# Shaping a nanobody against ribosomal protein bL17

The target is bL17, a protein of the large ribosomal subunit from Gemmatimonas aurantiaca: MRHRKANRQLRRTSEQRLALLRNLATSLIEQGAIETTEAKAKELRPFVEKLITKARTGTLHARRLAGKHVHKREAADKLFQELGPAFATRPGGYTRILKTGHRKGDGAEMARIELILS

The starting binder is a nanobody: EVQLLESGGGEVQPGGSLRLSCAASGFTYDVDVNSWYRQAPGKQREWVSTISDSGVTEYAESVKGRFTISRDNAKNTLYLQMSSLRAEDTAVYYCAKLVNRRVLGGYRLSKYWGQGTLVTVKP

Folding the sequences together gives this model.
Amino acid sequence: MRHRKANRQLRRTSEQRLALLRNLATSLIEQGAIETTEAKAKELRPFVEKLITKARTGTLHARRLAGKHVHKREAADKLFQELGPAFATRPGGYTRILKTGHRKGDGAEMARIELILS
Amino acid sequence: EVQLLESGGGEVQPGGSLRLSCAASGFTYDVDVNSWYRQAPGKQREWVSTISDSGVTEYAESVKGRFTISRDNAKNTLYLQMSSLRAEDTAVYYCAKLVNRRVLGGYRLSKYWGQGTLVTVKP
């Protein structure tokens, strides 16, 4: 029973983490930059850069794969219609992370993650 | 401040051609992504085509093979060459520009819109 309960908690934590990454990626695509904790920004970078890599190819298959993570139509459209072409000749380095200090309430290390067209 | 002005709209017969232009002024950015959108009466604005600063293009399926996006960097002008026009192409056409805007501590993506130019394809 303990092992089953621990496995459920671990699975639930992984589902919660994935949901957070999906929401953060959608926000980054929509806004071009977001502020979050440094830890979350570091996790988000590879996640969103894989989405951008799919958008560079521009195929229906790539769109379906990215769509598993980018649920909002407007964000998926921006990703494939504008960001993909913008990054098409660039094999990586689509984001940067800048440390922005500490959050007032809990002192968390904060960072800004940005999309870089240049 | 970037300002965008579309021109070249008008009435045309089915099968006809038009060339739309979008002149940009106040542009100071090095890298941008340029797009055409359109909005038919009573419908949502829809994407038509995109061209990146490096010349990479994409088209909506409904216009592939009929429309060609291009840009003239010396004139800071975006074009949409439309051919084989159909009644369903009737819409207000907008240009849009997505740029990195310098802000304190980094860059932000900013999107600018033109005012639109009307294209009417007679039934």

The site combines a helical stretch of the target, including Lys78, Glu82 and Pro85, with a strand and tail running from Arg112 to Ser118. The nanobody's CDR2 loop lies over the helical stretch, while CDR1 and CDR3 reach both parts. Numbering is sequential along each chain, with no antibody scheme.

All structures here, and all verdicts on binding, come from computation rather than measurement. Each design is made from, and compared with, the best one so far, called the parent sequence.

## Loops around the target's Pro85 and tail

What happens when the binder changes Glu58 to Val and Tyr107 to Pro? Glu58 only grazes target Pro85, and the backbone of Tyr107 hydrogen-bonds to target Glu114. The design scores far above the start and becomes the parent sequence. Val58 rests against Pro85 and Pro107 against Glu114, while binder Ser54 gains a hydrogen bond to target Thr89 and binder Leu109 meets target Gln31. Valine plausibly suits the nonpolar proline ring better than a carboxylate does, though neither change can be credited alone.

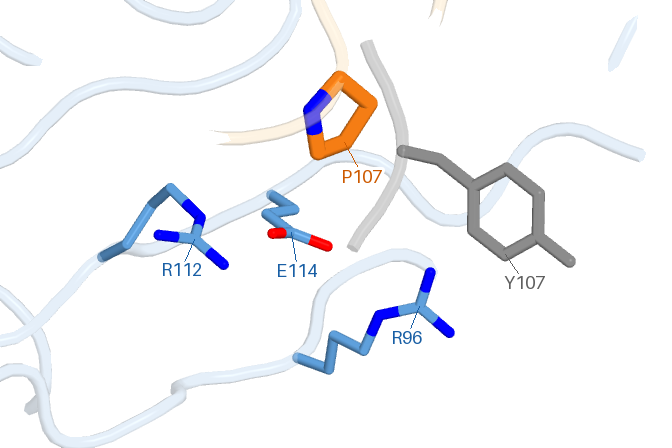
Binder Tyr107 to Pro, with the old side chain gray, the new one orange, and target Arg96, Arg112 and Glu114 blue. The close-ups each come from a single predicted structure, whose polar contacts are dashed; the description keeps to bonds found in a majority of the models.

How does the binder respond to Val56 to Leu with Leu98 to Phe? Val56 sits on target Pro85 and Ala88, and Leu98 on target Lys78 and Glu82. The pair is predicted to be strongly deleterious and is dropped. The model cannot place this nanobody reliably. Both replacements are larger, so crowding against the helical stretch is a possible cause.

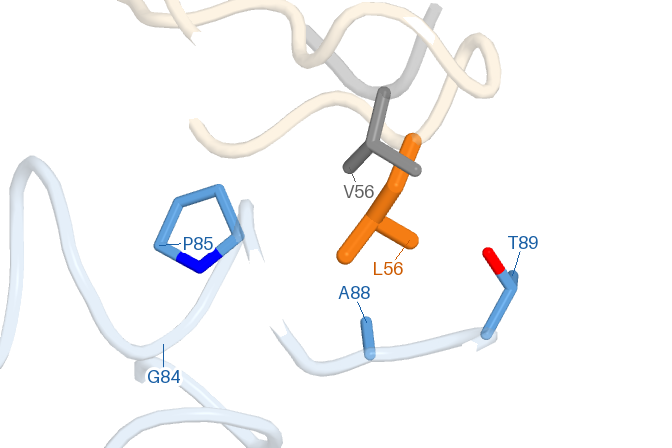
Binder Val56 to Leu, near target Pro85, Ala88 and Thr89.

What about Asp32 to Ile, in CDR1? The aspartate makes only glancing contact with target Leu117 and Ser118. This change is predicted to be beneficial and joins the parent sequence. Ile32 packs against Leu117, and binder Val33 gains contact with target Ala86, although binder Tyr37 loses its hydrogen bond to target Glu82. A branched hydrocarbon probably covers the target's leucine better than a charged group, which prefers water.

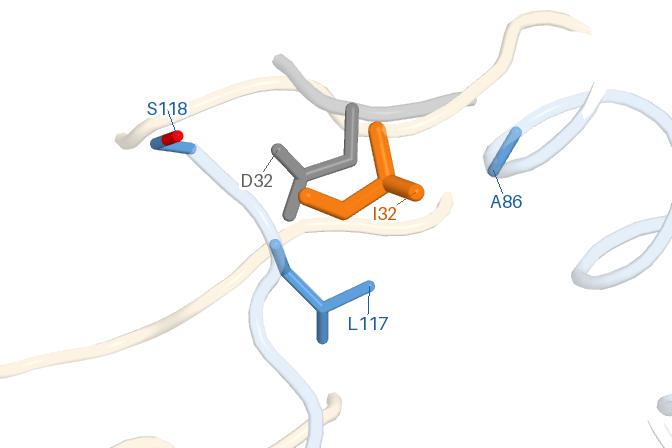
Binder Asp32 to Ile, with target Ala86, Leu117 and Ser118.

## The target's strands and the flanks of CDR2

Where do Pro107 to Asp and Arg108 to His take the binder? Pro107 now lies against target Ala33 and Glu114, while Arg108 brushes target Gln31. The design scores below the parent sequence, which stays in place. Asp107 forms a backbone hydrogen bond to target Arg112 but brings its negative charge close to Glu114, and His108 finds no lasting partner. Repulsion between the acids may contribute to the decline.

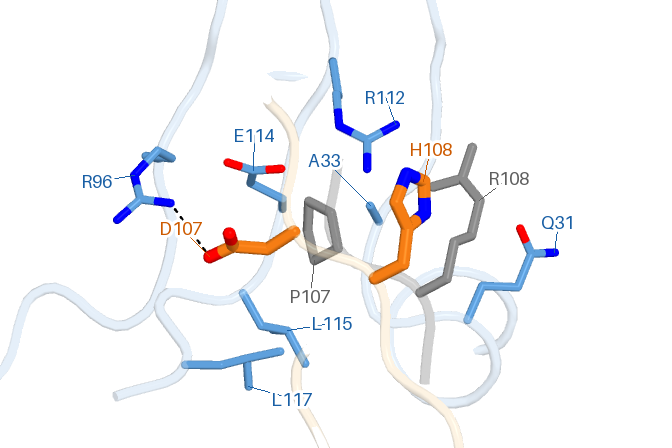
Binder Pro107 to Asp and Arg108 to His, with target Gln31, Ala33, Arg112 and Glu114.

What follows from Ser54 to Glu together with Pro107 to Leu? Binder Ser54 touches target Thr89 and hydrogen-bonds to it, and Pro107 contacts target Ala33 and Glu114. By the model, this design is much less likely to bind, and it is set aside. No dependable pose emerges. Glutamate may be too long to reproduce serine's bond, but this design alone cannot separate the two changes.

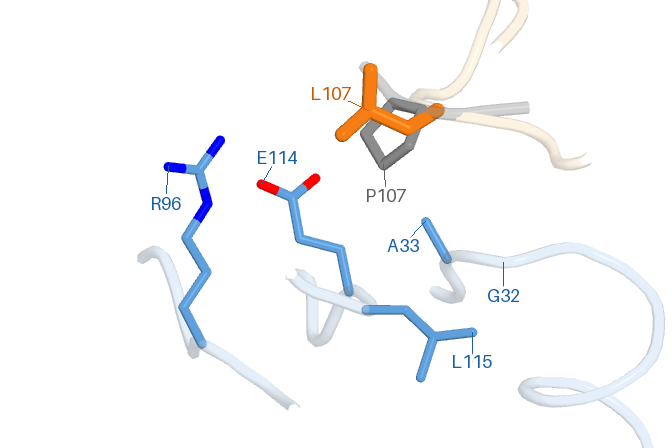
Binder Pro107 to Leu, near target Ala33, Arg96 and Glu114.

What, then, does Pro107 to Leu do alone, replacing the ring that meets target Ala33 and Glu114? It is predicted to be neutral, and the parent sequence keeps proline. The ring's packing disappears, but the Leu107 backbone bonds to target Arg112 and binder Tyr37 regains its bond to target Glu82, perhaps an even trade. The previous large loss therefore points to Ser54 to Glu, at least alongside Leu107.

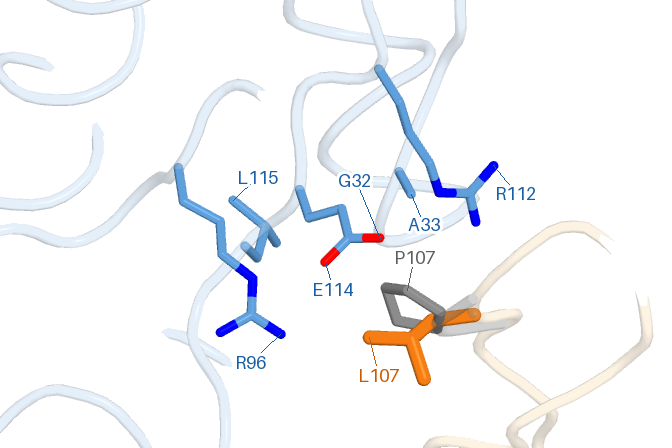
Binder Pro107 to Leu, with target Ala33, Arg112 and Glu114.

How does CDR3 take Arg102 to Phe and Leu109 to Phe? Arg102 skims target Leu117 and Ser118. Leu109 nestles against target Gln31, Gly32 and Leu117, sharing a backbone-to-backbone hydrogen bond with Gln31. The design scores about level with the parent sequence and is not adopted. Phe109 preserves those interactions and also reaches target Lys78, Leu83 and Leu115, while Phe102 has no stable contact and binder Pro107 leaves target Ala33. There seems to be room for a ring at 109, though the added contacts bring no net gain in this pairing.

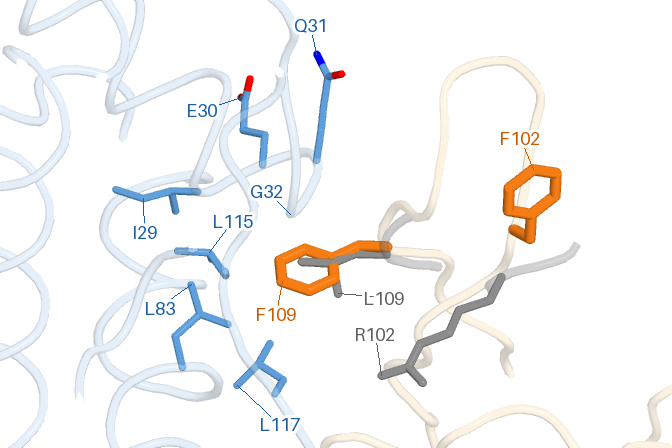
Binder Leu109 to Phe and Arg102 to Phe, with target Gln31, Leu83, Leu115 and Leu117.

What is the effect of Val58 to Arg with Pro107 to Tyr? Binder Val58 covers target Pro85, and Pro107 meets target Ala33 and Glu114. The pair is predicted to be neutral, leaving the parent sequence as it is. Arg58 still lies on Pro85 and hydrogen-bonds to the target backbone at Ala55, Arg56 and Phe80, whereas Tyr107 makes only faint contact. Binder Ser35 and Tyr37 gain bonds to target Glu82, and binder Leu109 loses target Leu117. Arginine's hydrocarbon stem may stand in for valine, with the other gains and losses cancelling.

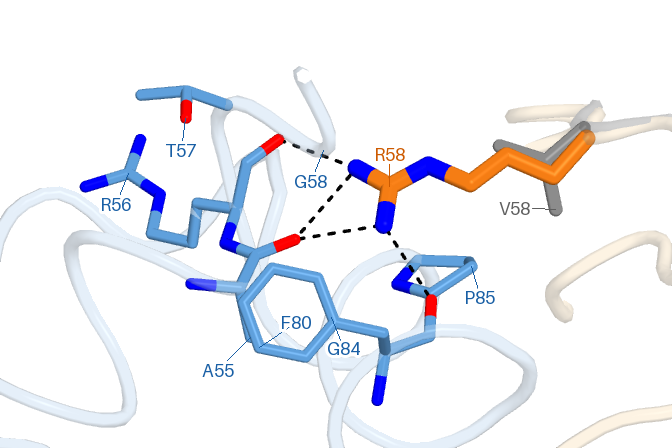
Binder Val58 to Arg, with target Ala55, Arg56, Phe80 and Pro85.

How do Ile32 to Asp and Pro107 to Phe fare together? The binder's isoleucine rests on target Leu117, and its proline on target Ala33 and Glu114. The model finds this design less likely to bind, so it is not kept. Asp32 holds no steady contact. Phe107 packs against target Arg96 and Ile116, and its backbone bonds to target Arg112 and Glu114. Among other shifts, binder Val31 gains the target's tail, but binder Leu98 loses target Lys78 and binder Leu109 loses target Gln31. Undoing the favorable Ile32 change probably explains part of the drop.

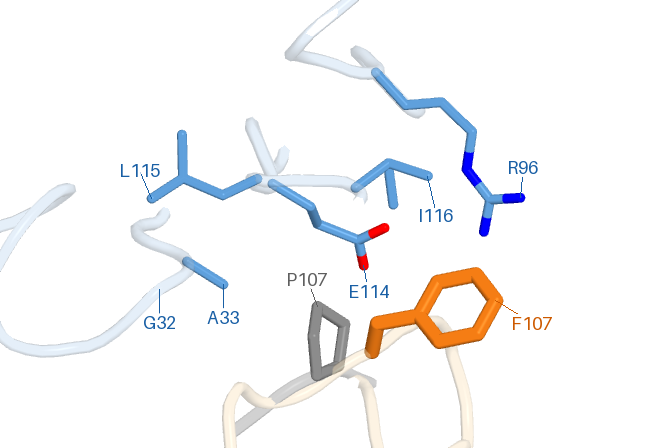
Binder Pro107 to Phe, with target Arg96, Glu114 and Ile116.

## The helical face and the nearby Leu117

What does Ser52 to Trp do in CDR2, where the serine sits against target Pro85? The change is predicted to be strongly deleterious, and serine stays. The model settles on no trustworthy pose. A likely reading is that CDR2 lies too close to the target here to admit a bulky indole ring.

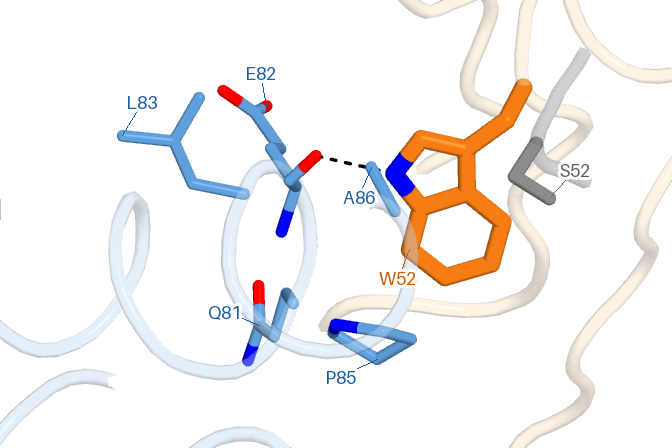
Binder Ser52 to Trp, near target Gln81, Glu82 and Pro85.

What if the binder changes Ile32 to Glu and Pro107 to Tyr? Again, Ile32 touches target Leu117, and Pro107 touches target Ala33 and Glu114. The design scores far below the parent sequence and is discarded. Glu32 has no consistent partner, while Tyr107 lies against Glu114 and bonds through its backbone to target Arg112 and Glu114. Since Tyr107 is tolerated alongside Arg58, suspicion falls on the acid at 32, though the contacts do not explain the size of the loss.

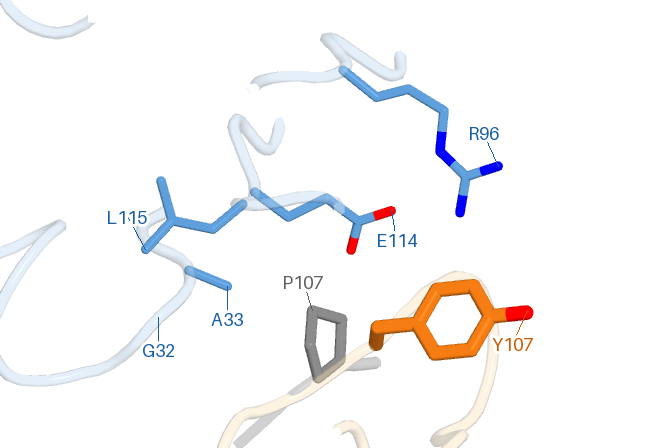
Binder Pro107 to Tyr, with target Ala33, Arg96 and Glu114.

What comes of Val33 to Tyr with Leu98 to Glu? Binder Val33 contacts target Glu82 and Ala86, and Leu98 contacts target Lys78 and Glu82. By the model, binding becomes far less likely, and neither change is kept. There is no reliable pose to inspect, but tyrosine may overfill valine's space, and the new glutamate may be repelled by Glu82 despite the nearby lysine.

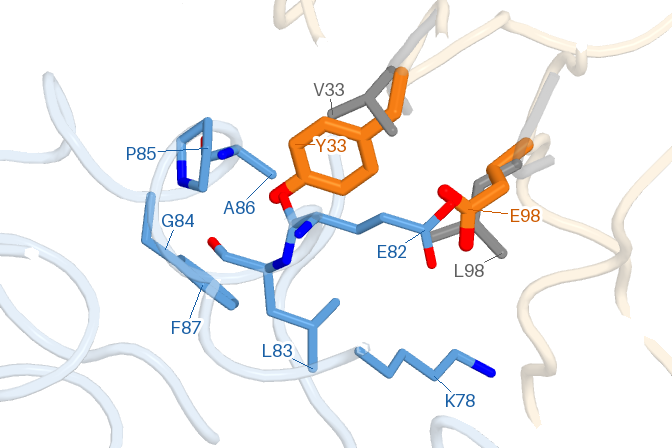
Binder Val33 to Tyr and Leu98 to Glu, laid onto the parent's pose, with target Lys78, Glu82 and Ala86.

How does CDR3 respond to Asn100 to Gly and Arg102 to Glu? Both original residues lightly touch target Leu117, and Arg102 also grazes target Ser118. The design scores far below the parent sequence and is dropped. Neither new residue holds a contact and the pose shifts, with binder Leu98 leaving target Lys78 and binder Pro107 leaving target Ala33. Glycine may loosen the loop, or the charge reversal may alter how it settles.

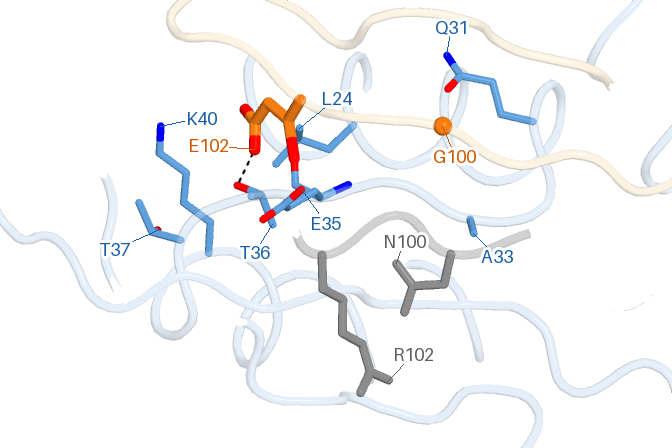
Binder Arg102 to Glu and Asn100 to Gly, with the old binder laid onto the new pose near target Gln31, Ala33, Glu35 and Lys40.

## Around the target's Glu82

What happens with Ser35 to Asn, where the binder's serine only just reaches target Glu82? The change is predicted to be highly deleterious, so the parent sequence stands. The model yields no convincing complex. So faint a contact does not explain the result, although asparagine might crowd the interface or disturb the nanobody's own packing.

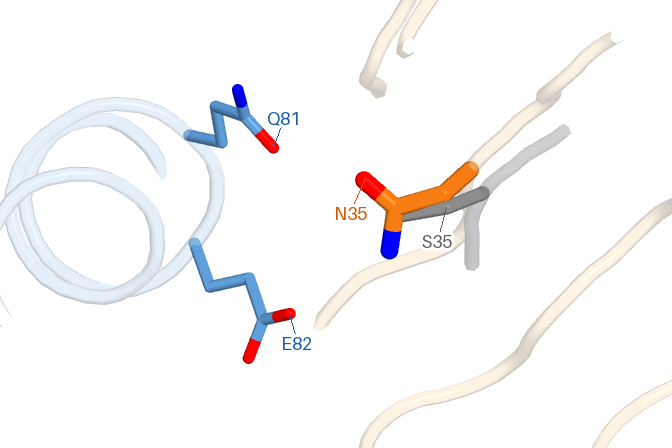
Binder Ser35 to Asn, near target Gln81 and Glu82.

Where do Leu98 to Asp and Lys111 to Tyr lead? Binder Leu98 lies against target Lys78 and Glu82, and binder Lys111 forms a salt bridge with that same glutamate. The design scores far below the parent sequence and is not carried forward. Its pose is uncertain, but the changes remove a positive partner of Glu82 and put an acid nearby, a plausible electrostatic penalty.

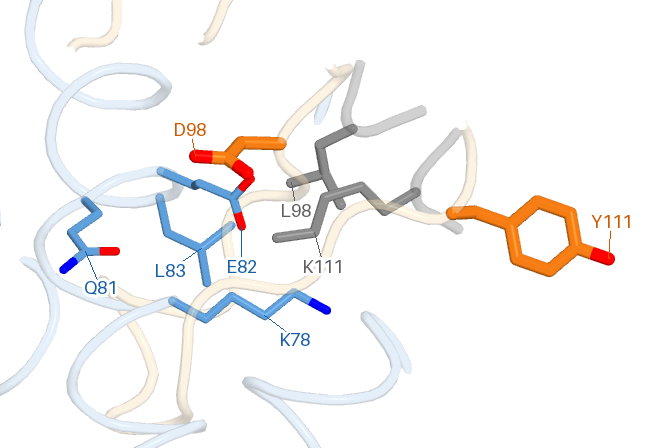
Binder Lys111 to Tyr and Leu98 to Asp, laid onto the parent's pose, with target Lys78 and Glu82.

## The whole interface

The best design carries Asp32 to Ile, Glu58 to Val and Tyr107 to Pro. It scores far above the start, and its interface is predicted with confidence.

Its sequence is: EVQLLESGGGEVQPGGSLRLSCAASGFTYDVIVNSWYRQAPGKQREWVSTISDSGVTVYAESVKGRFTISRDNAKNTLYLQMSSLRAEDTAVYYCAKLVNRRVLGGPRLSKYWGQGTLVTVKP

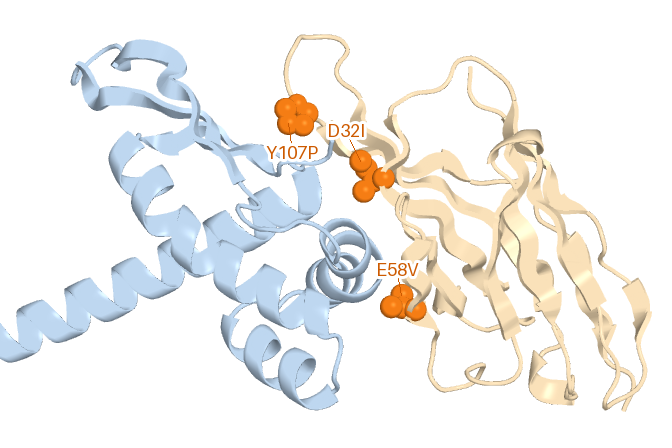
The final complex, with the target pale blue, the binder pale orange, and side chains that differ from the start as orange spheres.

Around target Pro85, the predictions favor compact binder side chains: Thr50, Ser52 and Val56, with Ser54 bonding to target Thr89. Valine suits position 58, where arginine is also tolerated when paired with Tyr107. Binder Trp47 and Thr50 engage target Gln81, while target Glu82 is met by the binder's nonpolar Val33 and Leu98 and its positive Lys111.

At target Leu117, the predictions favor hydrophobic cover from binder Ile32 and Leu109, with apparent room for phenylalanine at 109. Binder position 107 accepts proline or leucine about equally.

The model disfavors tryptophan at binder position 52, asparagine at 35 and glutamate at 54. Designs with acids at 32, 98 or 107, added bulk at 33, 56 or 98, or Gly100 with Glu102 also score lower, although most of that evidence comes from paired changes.